Side-chain changes in a minibinder against a dioxygenase ferredoxin subunit

The target is the ferredoxin subunit of bifunctional 3-phenylpropionate/cinnamic acid dioxygenase, with the sequence: MHKACALTDLAPGDAIRLETSPPIAVFHTEDGQLFALDDTCTHQDASLADGWVEGCEVECPLHASKFDLRTGAVDSPPAKLPVRTHRVEVVDGYIMVEESREAPNLPPGLTTTGHESQDPQAS

The starting design is a helical minibinder of 67 residues: NEREKYFIMLSYLEERAYTKLIEKGKYEKAEIVIRLMAIAKRILYYIPYSEYHELYMAIKKIVKELL

Modelled complex:
């Protein structure tokens, strides 16, 4: 379990990035729901927490791949692979995240030991 | 390429914010977004790559307050 922040510190419509490996993005939707997804877009190394949240979708800020916040599924290209979802709940006013045991889908050239890479295949 | 990446991200943020503000009839704020993004893009030429994300987050915060 990771403590993300106090619920009151994440306004509806906002997202934060947890510095897990790989990073996790937590989204608070305008209608009050919480979702946790892998933060790294599966198309290229871009942060989904930096993206645009509308309804139950987030758009990657680099090429506008859309991901469903409920399932992590790709709703719009160029991404092809889903991001993982993670269990999220509020405990004593704090947003708590339990990281999925599944292997993450990362963009080409990125590793699980860090979201940053200097490899020659960076997209 | 890092500057090019952030040009794309700022342009995307501009389009989404501008469209939303126009839909809400907030035309003065929509104009502010245009000018803010022009300034942000220019700043990228004067700061090191390591400061780009901090700039982007600051700009995004200002845009969110305008919405």
């Amino acid at each position: 379990m990771h403590k993300a922040c106090a619920l009151t510190d994440l306004a509806p419509g906002d997202a934060i990035r947890l510095e897990t490996s790989p990073p996790i993005a937590v989204f608070h939707t305008e209608d009050g729901q919480l979702f946790a997804l892998d933060d790294t877009c599966t198309h290229q190394d871009a942060s989904l927490a930096d993206g645009w949240v509308e309804g139950c979708e987030v758009e990657c800020p680099l090429h506008a791949s859309k991901f469903d916040l409920r399932t992590g599924a790709v709703d719009s290209p160029p991404a092809k692979l889903p991001v993982r979802t993670h269990r999220v709940e509020v405990v004593d006013g704090y947003i708590m995240v339990e990281e999925s045991r599944e292997a993450p889908n990362l963009p080409p050239g990125l590793t699980t030991t860090g979201h940053e890479s200097q490899d020659p295949q960076a997209s | 390429n890092e500057r090019e990446k952030y040009f794309i991200m700022l342009s995307y943020l501009e389009e989404r914010a501008y469209t939303k503000l126009i839909e809400k009839g907030k035309y003065e704020k929509a104009e502010i977004v245009i000018r803010l993004m022009a300034i942000a893009k220019r700043i990228l030429y004067y700061i090191p790559y390591s400061e780009y994300h901090e700039l982007y987050m600051a700009i995004k915060k200002i845009v969110k307050e305008l919405l």

Every structure and binding outcome here comes from computation, and nothing has been measured. The site combines nonpolar surface on target W52, P61 and L62 with the acidic target residues D14, D50, E54 and E59. In the starting design, binder helix 1 lies across the nonpolar surface and forms salt bridges with target E54 and E59. Helix 3 meets target D50 and the backbone around it, and reaches target G13 and D14.

The first design changes K to A at position 20 of the binder, in helix 1, and this is predicted to be tolerated. K20 forms a salt bridge with target E54, whereas alanine makes no lasting contact. The bridge seems dispensable, perhaps because water competes for both charges. With no gain, the change is not kept.

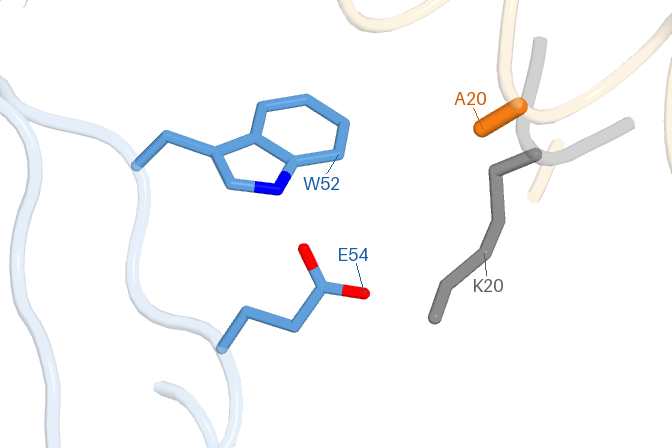
K to A at position 20 beside target W52 and E54, with the old side chain in gray, the new one in orange and target residues in blue. Dashes in these pictures mark polar contacts in a single prediction; some don't hold up in repeat predictions, and the text doesn't count them.

Changing L to N at position 44, in helix 2, is predicted to be neutral. Neither side chain engages the target, which probably explains the indifference, although binder K60 loses its hydrogen bond to the backbone of target A49. Leucine stays.

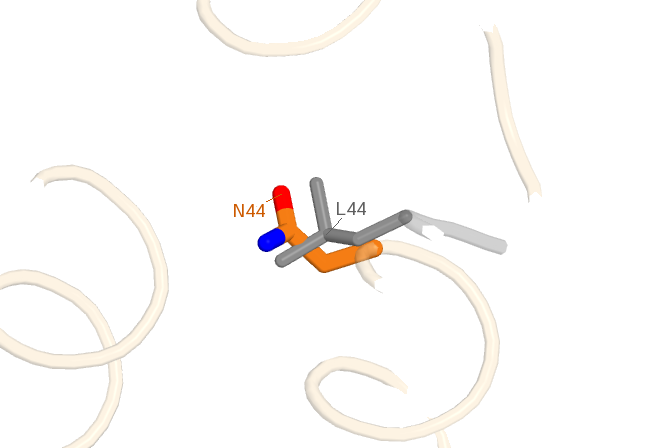
L to N at position 44, with no target residue near enough to draw.

The next design has L to F at position 13, in helix 1, a change predicted to be tolerated. Both side chains rest against target W52, and the aromatic ring apparently adds little to what leucine already supplies. The starting sequence remains the best design so far.

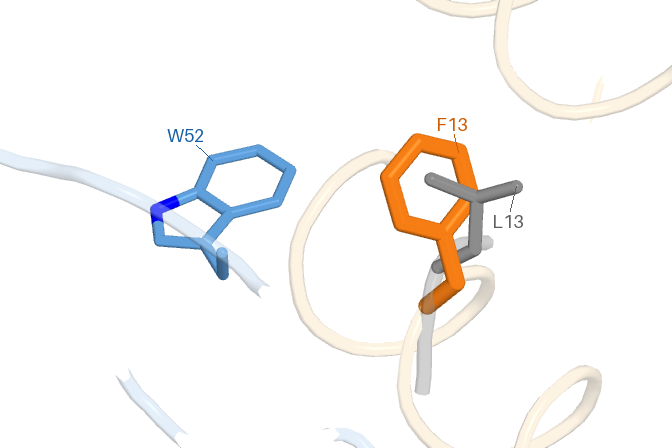
L to F at position 13, beside target W52.

One design combines K to I at position 5 and R to I at position 16, in helix 1, with K to Y at position 64, in helix 3. The combination is predicted to be damaging and is dropped. Beforehand, binder K5 touches target L62 and hydrogen-bonds to the backbone of target D45. R16 lies against target W52 and pairs with target E54 and E59, while K64 bonds to target D14 and the backbone of G13. The variant cannot be placed reliably, so its contacts are unknown. Removing positive charges opposite an acidic site is a plausible cause, but no single change can be blamed.

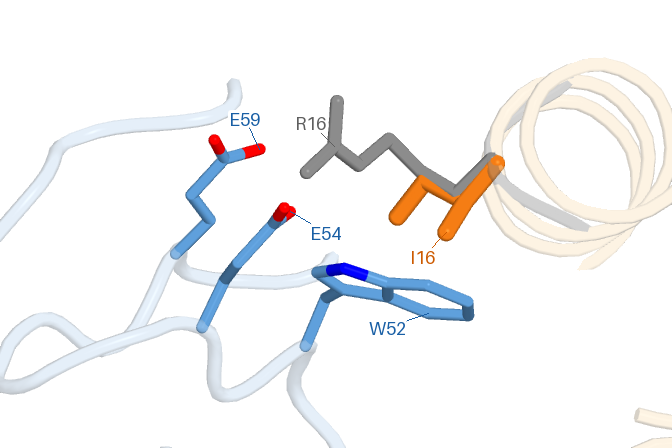
R to I at position 16, overlaid on the earlier design's pose, with target W52, E54 and E59.

In helix 1, I to R at position 8 is predicted to be tolerated. Arginine touches target L62 as isoleucine does, probably through the hydrocarbon part of its side chain, and its charge finds no partner on the target. Isoleucine is retained.

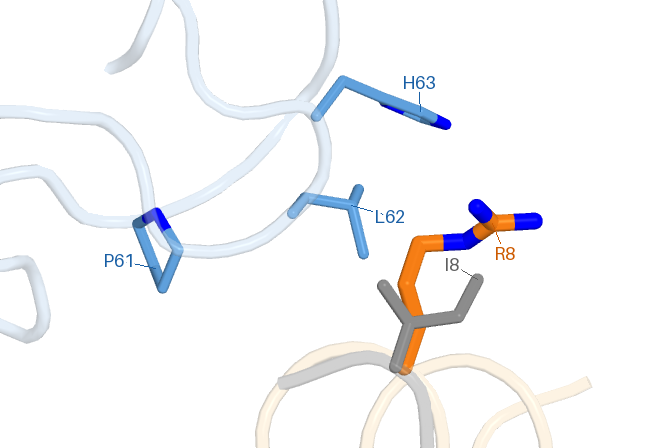
I to R at position 8, with target P61, L62 and H63.

Another design combines R to K at position 16 and A to G at position 17, in helix 1, with M to K at position 57, in helix 3. Together they are predicted to be advantageous. K16 keeps arginine's contact with target W52 and its salt bridge to target E59, but gives up the bridge to target E54. Positions 17 and 57 only graze target W52 and D50, respectively, both before and after. Elsewhere, binder V63 and K64 settle against target W52, and K64 lets go of target G13 and D14. Fuller burial of the tryptophan may account for the gain, though the credit cannot be divided. All three changes are carried forward.

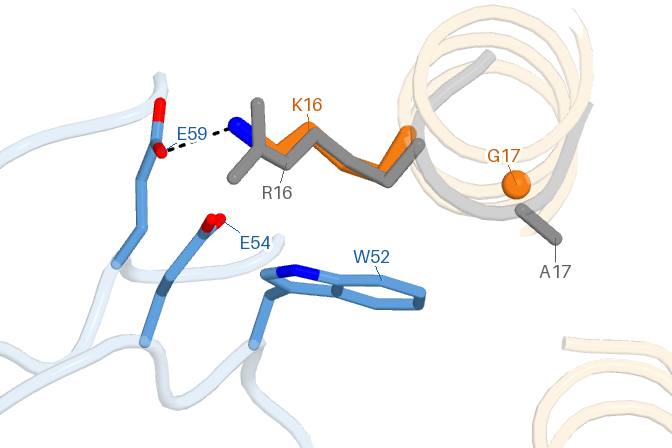
R to K at position 16 and A to G at position 17, with target W52, E54 and E59.

Changing Y to F at position 12, in helix 1, is predicted to be advantageous. Tyrosine hydrogen-bonds to target E59 and touches target E59, P61 and A64. Phenylalanine gives up that bond and lies against target G51, W52, E59, C60 and P61. Without a hydroxyl to satisfy, the ring may sit more snugly between the tryptophan and the proline. Binder K16 also comes to rest against target E59. F12 joins the best design so far.

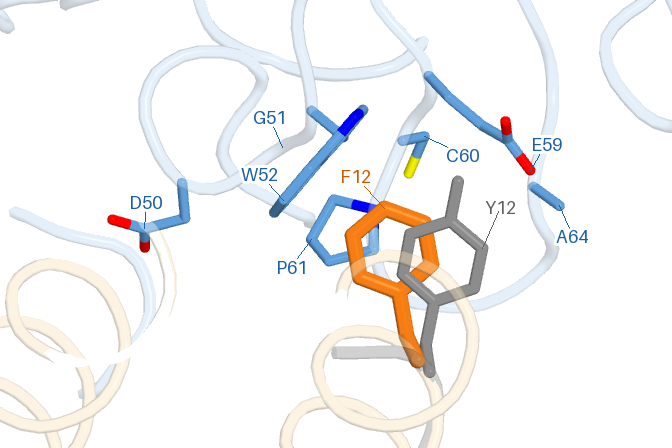
Y to F at position 12, with target residues including W52, E59 and P61.

A design with M to E at position 9, in helix 1, is predicted to be neutral. Methionine touches target D50, P61 and L62, whereas glutamate keeps only the packing against P61 and brings its negative charge near D50. Binder K16 also stops leaning on target E59. These contacts look less favorable and do not explain the unchanged outcome. Methionine stays.

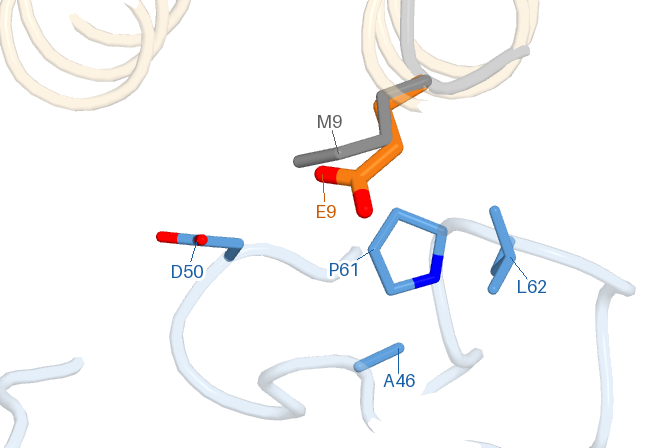
M to E at position 9, with target A46, D50, P61 and L62.

At the start of helix 1, E to L at position 2 is predicted to be tolerated. Neither residue holds a contact with the target. Binder K5 gains one with target L62, to no evident benefit, and the change is not kept.

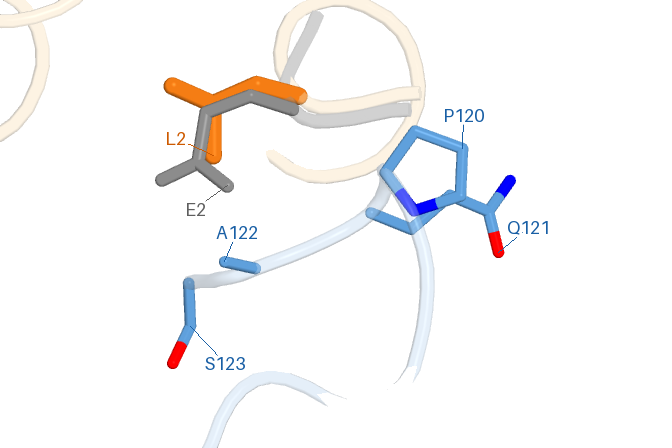
E to L at position 2, with target P120, Q121, A122 and S123.

Changing K to G at position 16 is predicted to be severely damaging. Lysine lies against target W52 and E59 and forms a salt bridge with the latter, while the glycine variant has no dependable docked structure. Glycine has no side chain to supply these interactions and, next to binder G17, may also loosen helix 1. Lysine is retained.

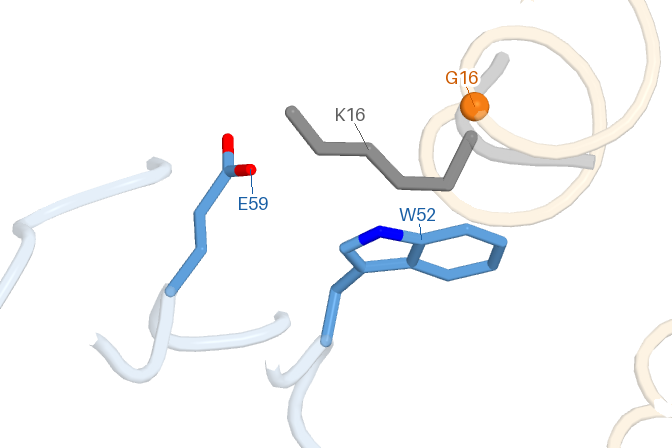
K to G at position 16, with target W52 and E59.

The next design has E to R at position 15, in helix 1, which is predicted to be advantageous. Glutamate has no stable partner on the target, whereas arginine joins binder K16 in pairing with target E59. The gain probably reflects this salt bridge, and perhaps also the removal of a negative charge near an acidic surface. R15 is carried forward.

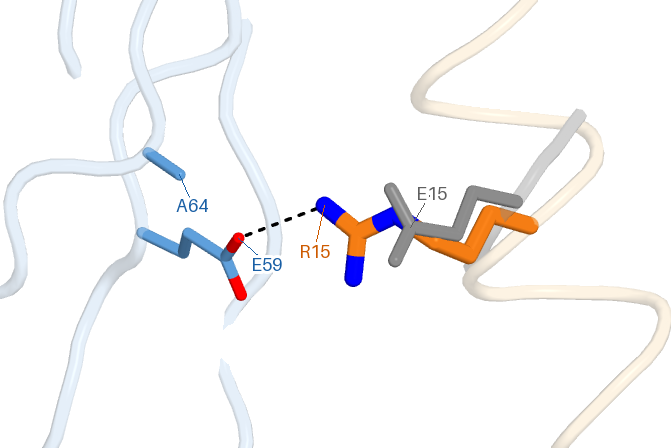
E to R at position 15, with target E59 and A64.

Within helix 1, F to I at position 12, L to F at position 13 and K to Q at position 16 are together predicted to be strongly damaging. Isoleucine leaves the patch around target W52 and P61 that F12 covers, touching target L62 and H63 instead. Position 13 still meets target W52. Glutamine preserves lysine's packing but replaces the salt bridge to target E59 with a hydrogen bond. Binder V63 and K64 also lose target W52. Since F13 alone is tolerated in the starting design, the lost ring at 12 and charge at 16 are the likelier causes. The design is discarded.

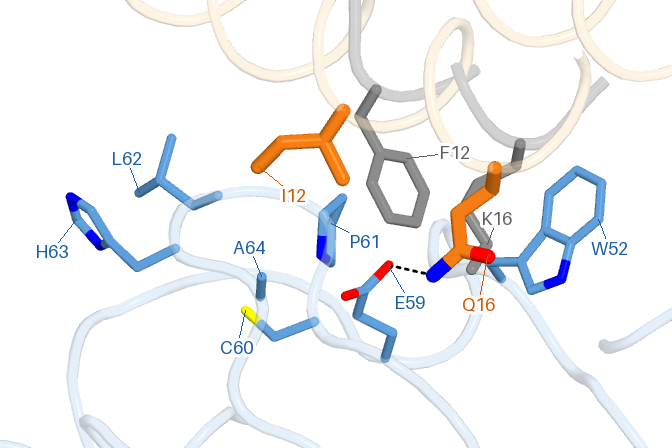
F to I at position 12 and K to Q at position 16, with target residues including W52, E59, P61, L62 and H63.

Another design joins I to F at position 8 and M to W at position 9 with K to V at position 60, in helix 3. The set is predicted to be highly damaging and is dropped. Beforehand, I8 and M9 cover target L62, M9 also meets target D50 and P61, and K60 hydrogen-bonds to the backbone of target A49 and G51. The variant's placement is uncertain. The larger rings may crowd the interface, and valine's side chain cannot make hydrogen bonds, but these effects cannot be separated.

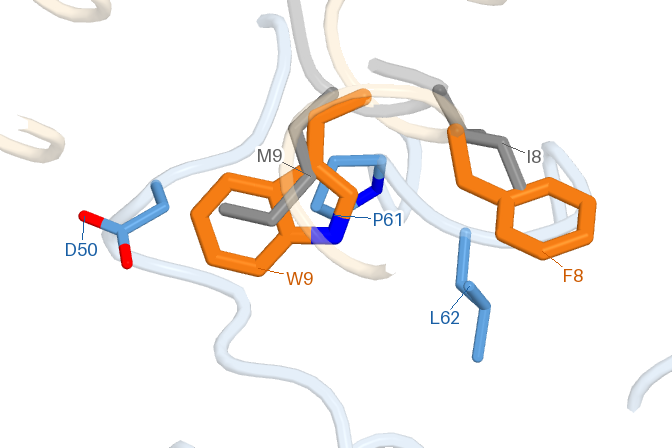
M to W at position 9 and I to F at position 8, with target D50, P61 and L62.

Combining F to Y at position 12, K to N at position 20 and, in helix 3, H to N at position 53 is predicted to be severely damaging. Tyrosine regains its hydrogen bond to target E59 but loses target G51 and C60. N20 only brushes the target, with no bridge to its E54, and N53 keeps histidine's hydrogen bond to target D50 without the packing. Binder R15 loses its bridge to target E59, and new polar contacts from binder K5, K16 and K60 evidently do not compensate. The earlier comparison at position 12 suggests that tyrosine contributes, though its share is unknown. None of the changes is kept.

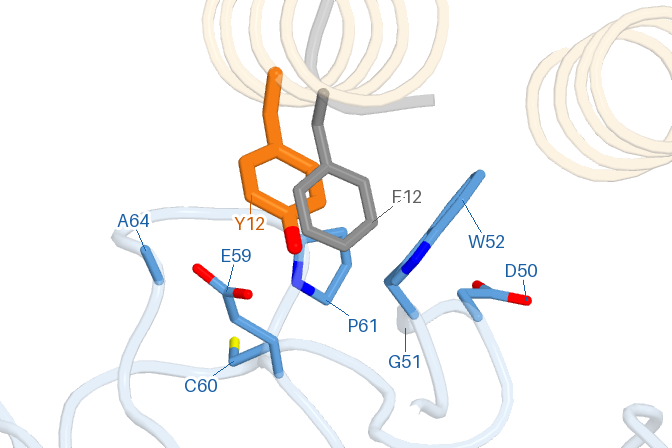
F to Y at position 12, with target residues including G51, W52, E59, C60 and P61.

In the binder's helix 3, E to A at position 54 is predicted to be neutral. Neither side chain engages the target, so this charge appears to matter little. Glutamate stays.

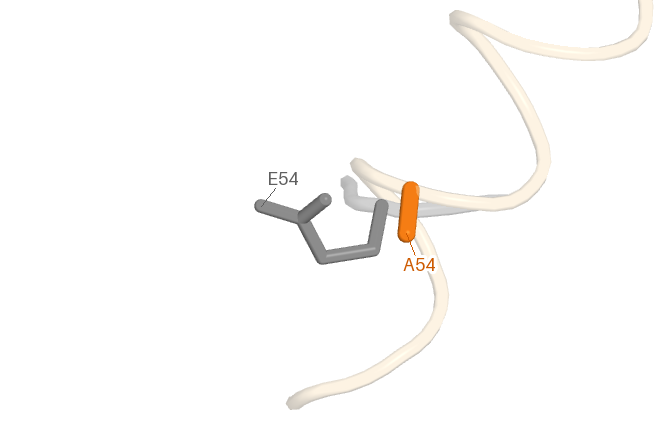
E to A at binder position 54, with no target residue close enough to show.

Changing Y to M at position 45, in helix 2, is predicted to be tolerated. The position makes no lasting target contact with either residue, and tyrosine is retained.

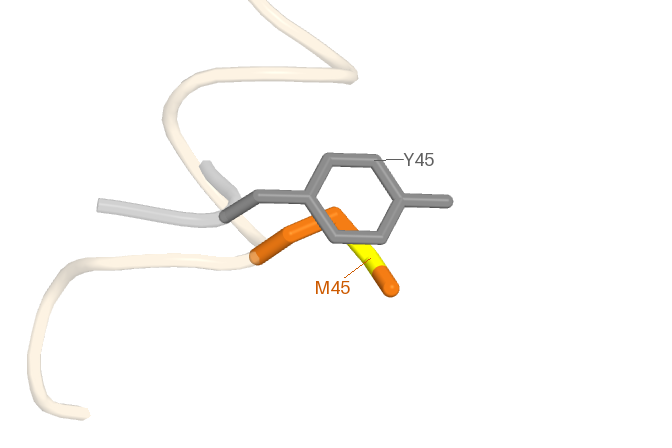
Y to M at position 45, with no target residue near enough to draw.

The best design overall carries F12, R15, K16, G17 and K57, which together are predicted to be strongly advantageous over the start: NEREKYFIMLSFLERKGYTKLIEKGKYEKAEIVIRLMAIAKRILYYIPYSEYHELYKAIKKIVKELL

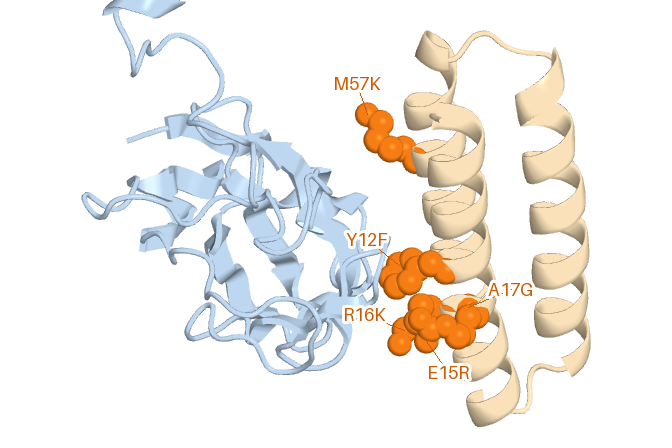
The final complex, with the target in pale blue, the binder in pale orange and side chains that differ from the start as orange spheres.

The predictions favor a binder that surrounds target W52 with nonpolar contacts and offers positive charge to target E59. In helix 1, this means phenylalanine at position 12, arginine at 15, and a long, positively charged side chain such as lysine at 16. Position 13 meets the tryptophan with either leucine or phenylalanine, joined by binder V63, K64 and L67. In helix 3, H53, Y56 and K60 supply hydrogen bonds to target D50 and the neighboring backbone, although none is tested alone. Binder positions 8, 9 and 20 each accept a quite different side chain, and the changes at 2, 44, 45 and 54 bring no gain. The predictions disfavor tyrosine at 12 and glycine at 16. They also disfavor combinations that remove the charge at 16, or that put bulky rings at 8 and 9 while giving up K60.